# Substitutions in a minibinder against an Alteromonadaceae DUF6471 protein

The target was a DUF6471 domain-containing protein from Alteromonadaceae.

Target sequence: MQTSNHSQVNISVNNKKSILPYAKATTLHIKKLMVEYEMTYDGIVEKLEQRDVVLSSSNLRNKVSGNALSAGLFFLIVEIITDDLHAHINVKS

Starting binder sequence: SMQDELFAFVDTFDLPQDAKNFLKSLVKGVIAFFESLGPLSPEEEESLKKRIQNFVRSYAAFLKSLE

Backbone model:
Amino acid sequence: MQTSNHSQVNISVNNKKSILPYAKATTLHIKKLMVEYEMTYDGIVEKLEQRDVVLSSSNLRNKVSGNALSAGLFFLIVEIITDDLHAHINVKS
Amino acid sequence: SMQDELFAFVDTFDLPQDAKNFLKSLVKGVIAFFESLGPLSPEEEESLKKRIQNFVRSYAAFLKSLE
């Protein structure tokens, strides 16, 4: 029996258990931080643009929810969220 | 190297080896990401190392909380 389901639903062929906890951890970590710091996807996108990383809010939301973040993007998002100065203080003075 | 120092830092955490390996993979990816944006001065490298350490602390603590 040779079914061809390997390309659609599986995020891993042989490592679902080892990948799922870490993939969920990245999504959960970001969502928890967003609640704690009152950050929105629109806000994150604005700050990413300041760092020459461009994507839409909906694209970012999909990547976060779908566990599709690269390491670099994940790092930047966490840093952006946890930097209160970027989230609440404009440098317009 | 910065990567070697950061891998040693990851190894100091009380986490399963699979979690540490995942963290090291993240660290490697973050370094590669910033290097792809252009060369880093010594000052920028030192700053990036500290920023990655903070990221590792935050994520490691979160992973620990899920056990």

All structures and binding effects here were computed, and confirming them would take experiments.

## Round 1: Phe33Tyr and Phe55Ile

Binder Phe33, in helix 2, lay against target Gly72 and Leu76, while Phe55, in helix 3, touched target Phe74, Phe75 and Val78. Carrying Phe33Tyr and Phe55Ile, the binder formed a stronger predicted interaction than the starting sequence and became the working design.

Tyr33 kept the same partners, and Ile55 traded target Phe74 for Glu79. The added hydroxyl or the smaller branched side chain may have suited this target helix, but neither was tested alone.

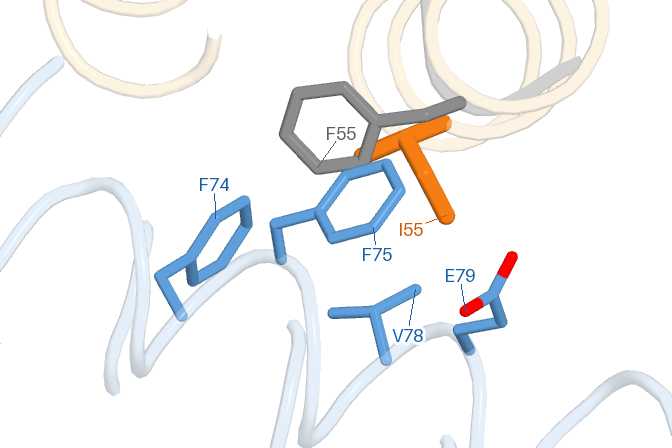
Phe55Ile, with the old side chain in gray, the new one in orange, and target Phe74, Phe75, Val78 and Glu79 in blue. Each close-up shows one of several predicted models, with close polar atoms joined by dashes; the text counts only contacts that most of the models share.

## Round 2: Ser58Thr

Ser58, in binder helix 3, hydrogen-bonded to target His29. With Ser58Thr in place, the binder was expected to bind worse, so serine stayed. Thr58 lost the bond and only grazed target His29 and Leu33, perhaps because its methyl group turned the hydroxyl away.

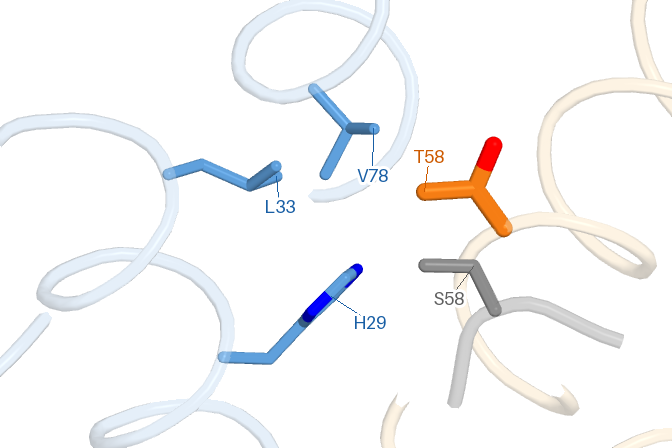
Ser58Thr beside target His29, Leu33 and Val78.

## Round 3: Arg51Lys

Binder Arg51, in helix 3, rested on target Phe75 and formed a salt bridge with Glu79, close to the like charge of the target's own Arg51. Checked in silico, Arg51Lys looked like a large downgrade and was dropped.

Lys51 kept the packing and the salt bridge and escaped the like charge, while binder Leu48 settled onto target Phe75. These contacts did not explain the loss.

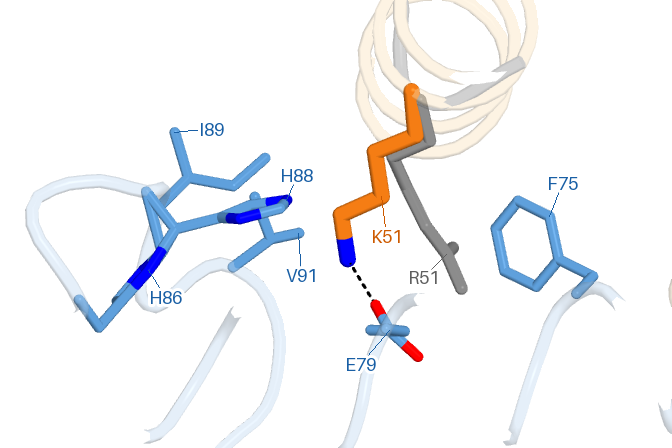
Arg51Lys with target Phe75, Glu79, His86 and Ile89.

## Round 4: Val30Ile

Val30, in binder helix 2, sat against target Ala71 and Phe75. The Val30Ile variant had a weaker modelled interaction than the working design and was set aside. Isoleucine reached no new partner, suggesting that valine already filled the available space.

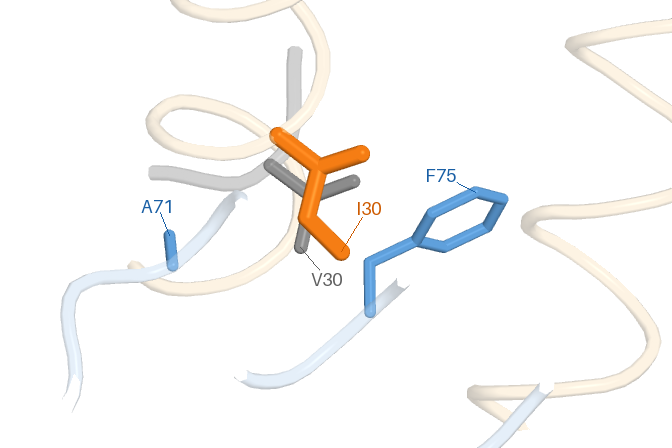
Val30Ile next to target Ala71 and Phe75.

## Round 5: Tyr59Val and Phe62Ile

In binder helix 3, Tyr59 hydrogen-bonded to the backbone of target Tyr22 and touched Ala25, Thr26 and His29. Binder Phe62 covered target Ala25, Leu28, His29 and Lys32. With Tyr59Val and Phe62Ile in place, predicted binding was far worse, and neither was kept.

Val59 touched only target Phe74, and Ile62 no longer reached Lys32. Binder Ser58 also lost its hydrogen bond to target His29. The shorter side chains probably covered this helix less well than the rings had, though each one's share of the loss was unclear.

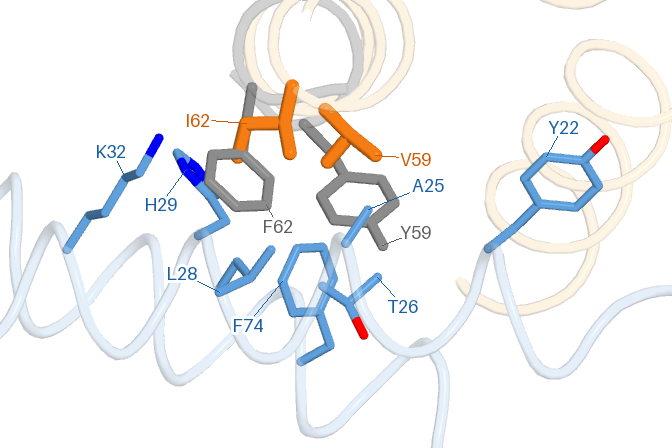
Tyr59Val and Phe62Ile with target Tyr22, Ala25, His29, Lys32 and Phe74.

## Round 6: Leu48Trp

Leu48, in binder helix 3, only brushed target Phe75. In the calculations, Leu48Trp was a severe step down, so leucine remained. Trp48 did pack against Phe75, so the contacts offered no clear cause, though its bulk may have been hard to accommodate.

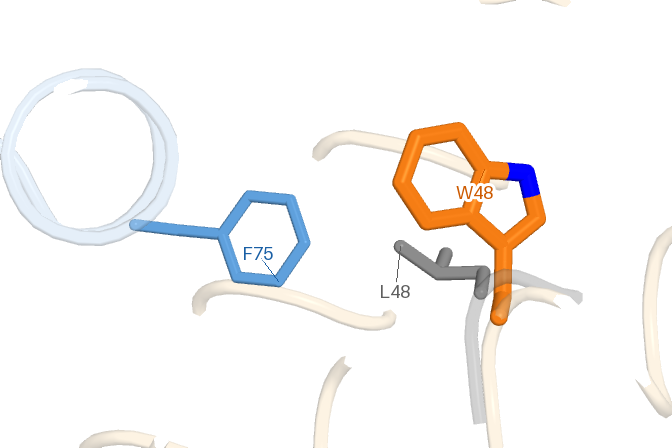
Leu48Trp beside target Phe75.

## Round 7: Arg51His

Arg51His replaced the binder arginine that met target Phe75 and Glu79. Carrying it, the binder formed a much weaker computed interaction, and the working design stood.

The binder shifted, with His51 touching target Phe75 and Ala87 and hydrogen-bonding to the backbones of His86 and Ala87. The salt bridge was gone, and a shorter, mostly neutral side chain was apparently a poor stand-in despite its new bonds.

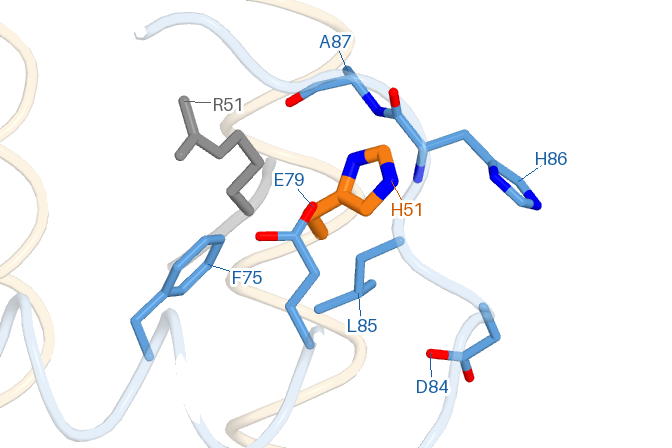
Arg51His with target Phe75, Glu79, His86 and Ala87.

## Round 8: Phe22Leu

Binder Phe22, in helix 2, contacted target Ile11, Ile19, Tyr22, Ala23 and Thr26. With Phe22Leu, the binder was predicted to bind worse, and the substitution was discarded.

Leu22 retained only target Tyr22. Binder Ile52 also came off target Phe75, and binder Tyr59 lost its bond to the target Tyr22 backbone. Leucine may have lain against that tyrosine less well than a flat ring.

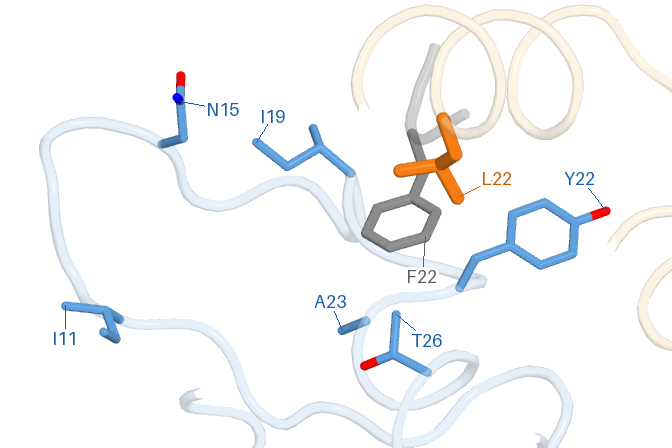
Phe22Leu among target Ile11, Ile19, Tyr22, Ala23 and Thr26.

## Round 9: Ile55Gly

Binder Ile55 lay against target Phe75, Val78 and Glu79. When modelled, Ile55Gly looked like a downgrade and was not adopted.

Gly55 scarcely reached Phe75, and the pose moved. Binder Tyr33 and Phe34 lost their packing, although Leu26 picked up target Phe75. Glycine probably left a gap and may also have loosened the helix.

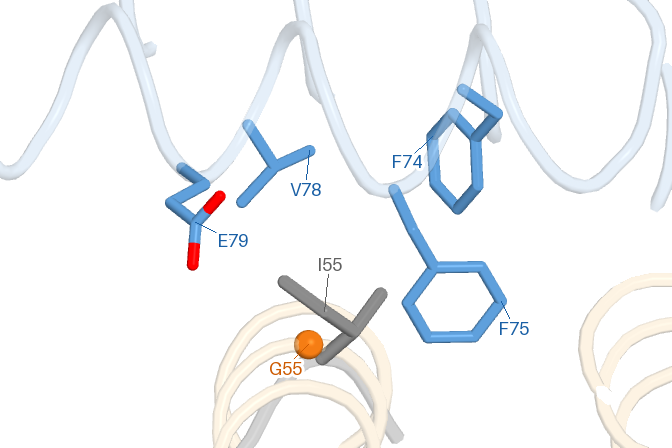
Ile55Gly with target Phe74, Phe75, Val78 and Glu79.

## Round 10: Arg51Phe

Arg51Phe put a neutral ring where the binder's arginine had engaged target Phe75 and Glu79. The predicted interaction was far weaker than that of the working design, so arginine stayed. The variant could not be placed reliably on the target, leaving its contacts unknown, but the inability to pair with Glu79 may have contributed.

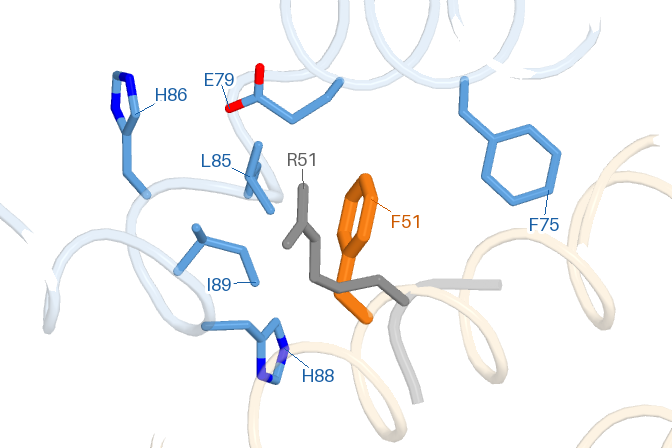
Arg51Phe with target Phe75, Glu79, Leu85 and Ile89.

## Round 11: Phe62Trp

Binder Phe62 sat on target Ala25, Leu28, His29 and Lys32. With Phe62Trp in place, binding was expected to be much worse, and phenylalanine was retained.

Trp62 kept those partners and added a hydrogen bond to the Ala25 backbone, but the binder shifted. Its Tyr59 gained a bond to target Thr26, while Phe22 left Thr26 and Ser58 lost its bond to target His29. Fitting the larger ring seemed to cost more than the new bonds returned.

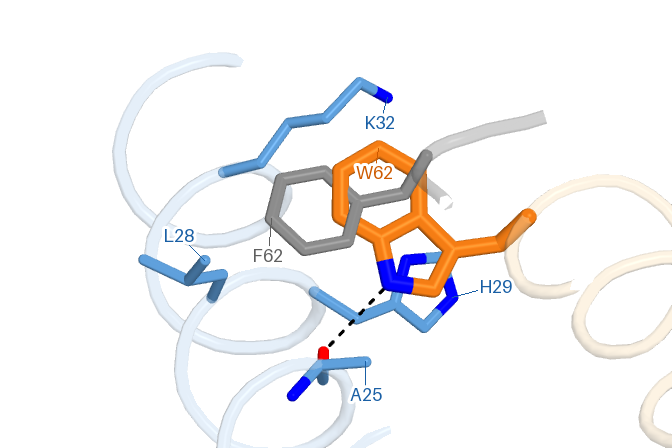
Phe62Trp against target Ala25, Leu28, His29 and Lys32.

## Round 12: Phe22His

Binder Phe22 spanned target Ile11, Ile19, Tyr22, Ala23 and Thr26. Checked computationally, Phe22His looked like an upgrade, and it joined Tyr33 and Ile55 in the working design.

His22 touched only target Tyr22, and binder Tyr59 lost its bond to that residue's backbone. Leucine had done the same, so these changes did not explain the gain. A small polar ring may have suited this loop tyrosine, and this time binder Ile52 stayed on target Phe75.

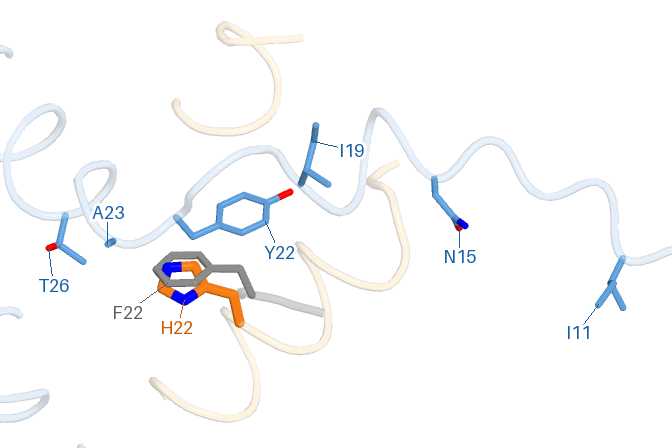
Phe22His among target Ile11, Ile19, Tyr22, Ala23 and Thr26.

## Round 13: Leu26Tyr

Leu26, in binder helix 2, touched target Ala71 and Phe74. Carrying Leu26Tyr, the binder made a weaker modelled interaction than the new working design, which kept leucine. Tyr26 held both contacts and added target Thr26, but its size or hydroxyl may have fitted this nonpolar spot poorly.

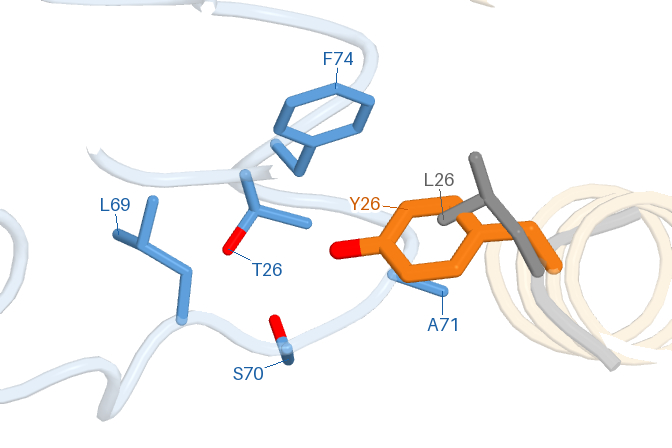
Leu26Tyr with target Thr26, Ala71 and Phe74.

## Round 14: Arg51Lys and Ile52Val

Binder Arg51 and its helix 3 neighbor Ile52 both leaned on target Phe75, and the arginine also paired with Glu79. With Arg51Lys and Ile52Val together, predicted binding was worse, and both were dropped.

Both new residues still touched target Phe75. Lys51 reached target Leu85 and Ile89 but made no salt bridge, and binder Ser58 lost its bond to target His29. Lysine's earlier result made it a likely contributor, while valine's effect remained unresolved.

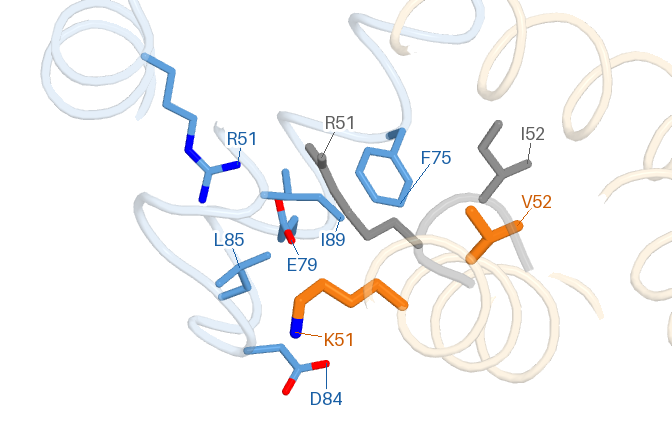
Arg51Lys and Ile52Val with target Phe75, Glu79, Leu85 and Ile89.

## Round 15: Phe34Ser and Leu63His

Phe34, in binder helix 2, contacted target Phe75, and Leu63, in helix 3, contacted target Tyr22. In silico, Phe34Ser with Leu63His was a major downgrade and went no further. No dependable binding arrangement emerged. Making two separate hydrophobic contacts polar probably hurt, though either substitution could have dominated.

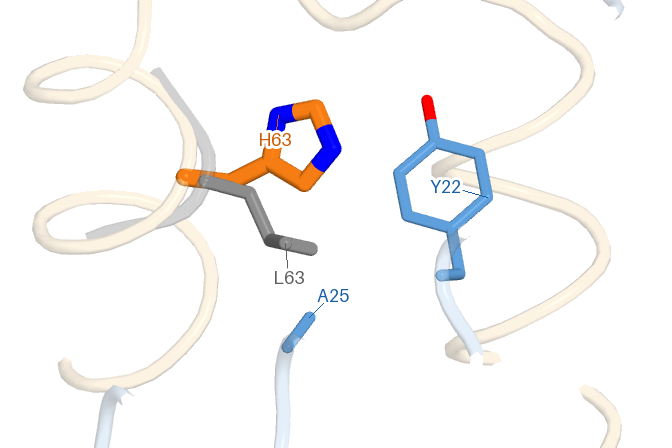
Leu63His near target Tyr22 and Ala25, with the variant laid onto the working design's pose.

## Round 16: Ile55Met and Phe62Trp

Binder Ile55 met target Phe75, Val78 and Glu79, while Phe62 met target Leu28, His29 and Lys32. Carrying Ile55Met and Phe62Trp, the binder formed a weaker computed interaction, and the working design was unchanged.

Met55 touched target Phe74 and Phe75, giving up Val78 and Glu79. Trp62 kept its packing and again bonded to the target Ala25 backbone. Tryptophan had been unfavorable alone and plausibly contributed here too.

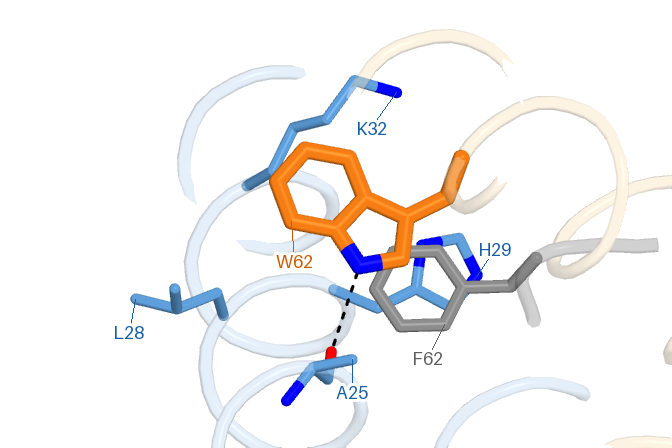
Phe62Trp with target Ala25, Leu28, His29 and Lys32.

## Round 17: Asp18Glu and Ile55Phe

Asp18, in binder helix 2, rested on target Tyr22, and Ile55 on target Phe75, Val78 and Glu79. With Asp18Glu and Ile55Phe in place, the binder was expected to bind about equally well, and the pair was not carried forward.

Glu18 only skimmed target Tyr22, which gained a hydrogen bond with the backbone of binder Ala19. Phe55 exchanged target Glu79 for Phe74. Position 55 may have accepted either hydrophobic residue, or the two substitutions may have offset each other.

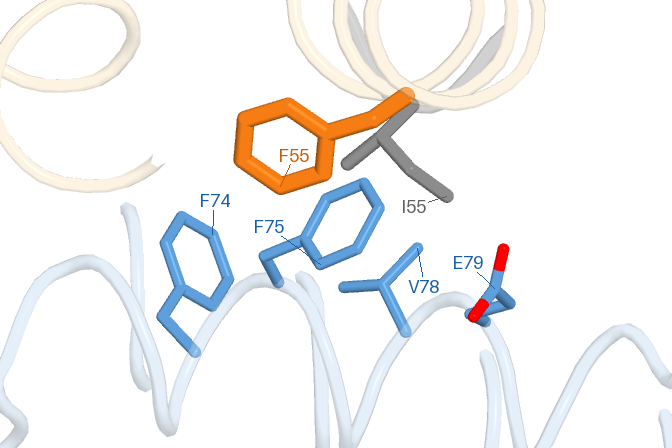
Ile55Phe with target Phe74, Phe75, Val78 and Glu79.

## Final design: Phe22His, Phe33Tyr and Phe55Ile

The working design from round 12 ranked best overall, with a confidently modelled interface and far better predicted binding than the start.

Final binder sequence: SMQDELFAFVDTFDLPQDAKNHLKSLVKGVIAYFESLGPLSPEEEESLKKRIQNIVRSYAAFLKSLE

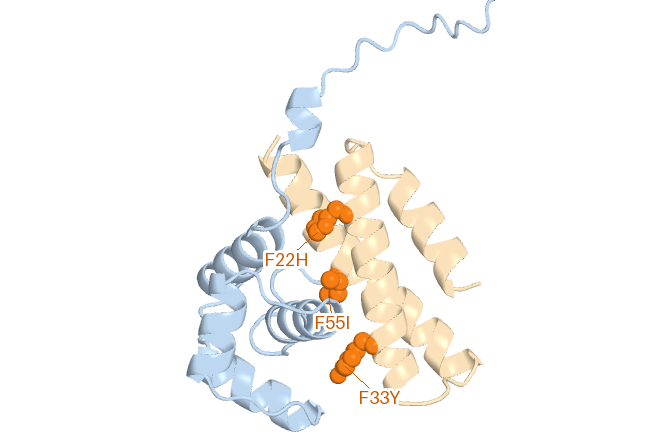
The whole final complex, with the target in pale blue, the binder in pale orange, and binder His22, Tyr33 and Ile55 as orange spheres.

## What the predictions favored

The predictions favored hydrophobic cover for the target helix around Phe75, supplied by binder Leu26, Val30, Phe34, Ile52 and Ile55, with Tyr33 alongside. Position 55 needed a substantial nonpolar side chain, either isoleucine or possibly phenylalanine. At position 51, arginine, paired with target Glu79, outperformed lysine, histidine and phenylalanine, so positive charge alone was not enough.

Along the target helix bearing His29, they favored a small hydrogen-bonding serine at binder position 58 and the aromatic pair Tyr59 and Phe62. Beside target Tyr22, histidine was the preferred residue at binder position 22, with Leu63 adding nonpolar contact.

The changes to avoid were extra bulk at binder positions 26, 30, 48, 58 and 62, leucine at 22 and glycine at 55. Shrinking 59 and 62 together, or making 34 and 63 polar together, was also strongly disfavored. Added contacts or hydrogen bonds were not in themselves a reliable sign of better predicted binding.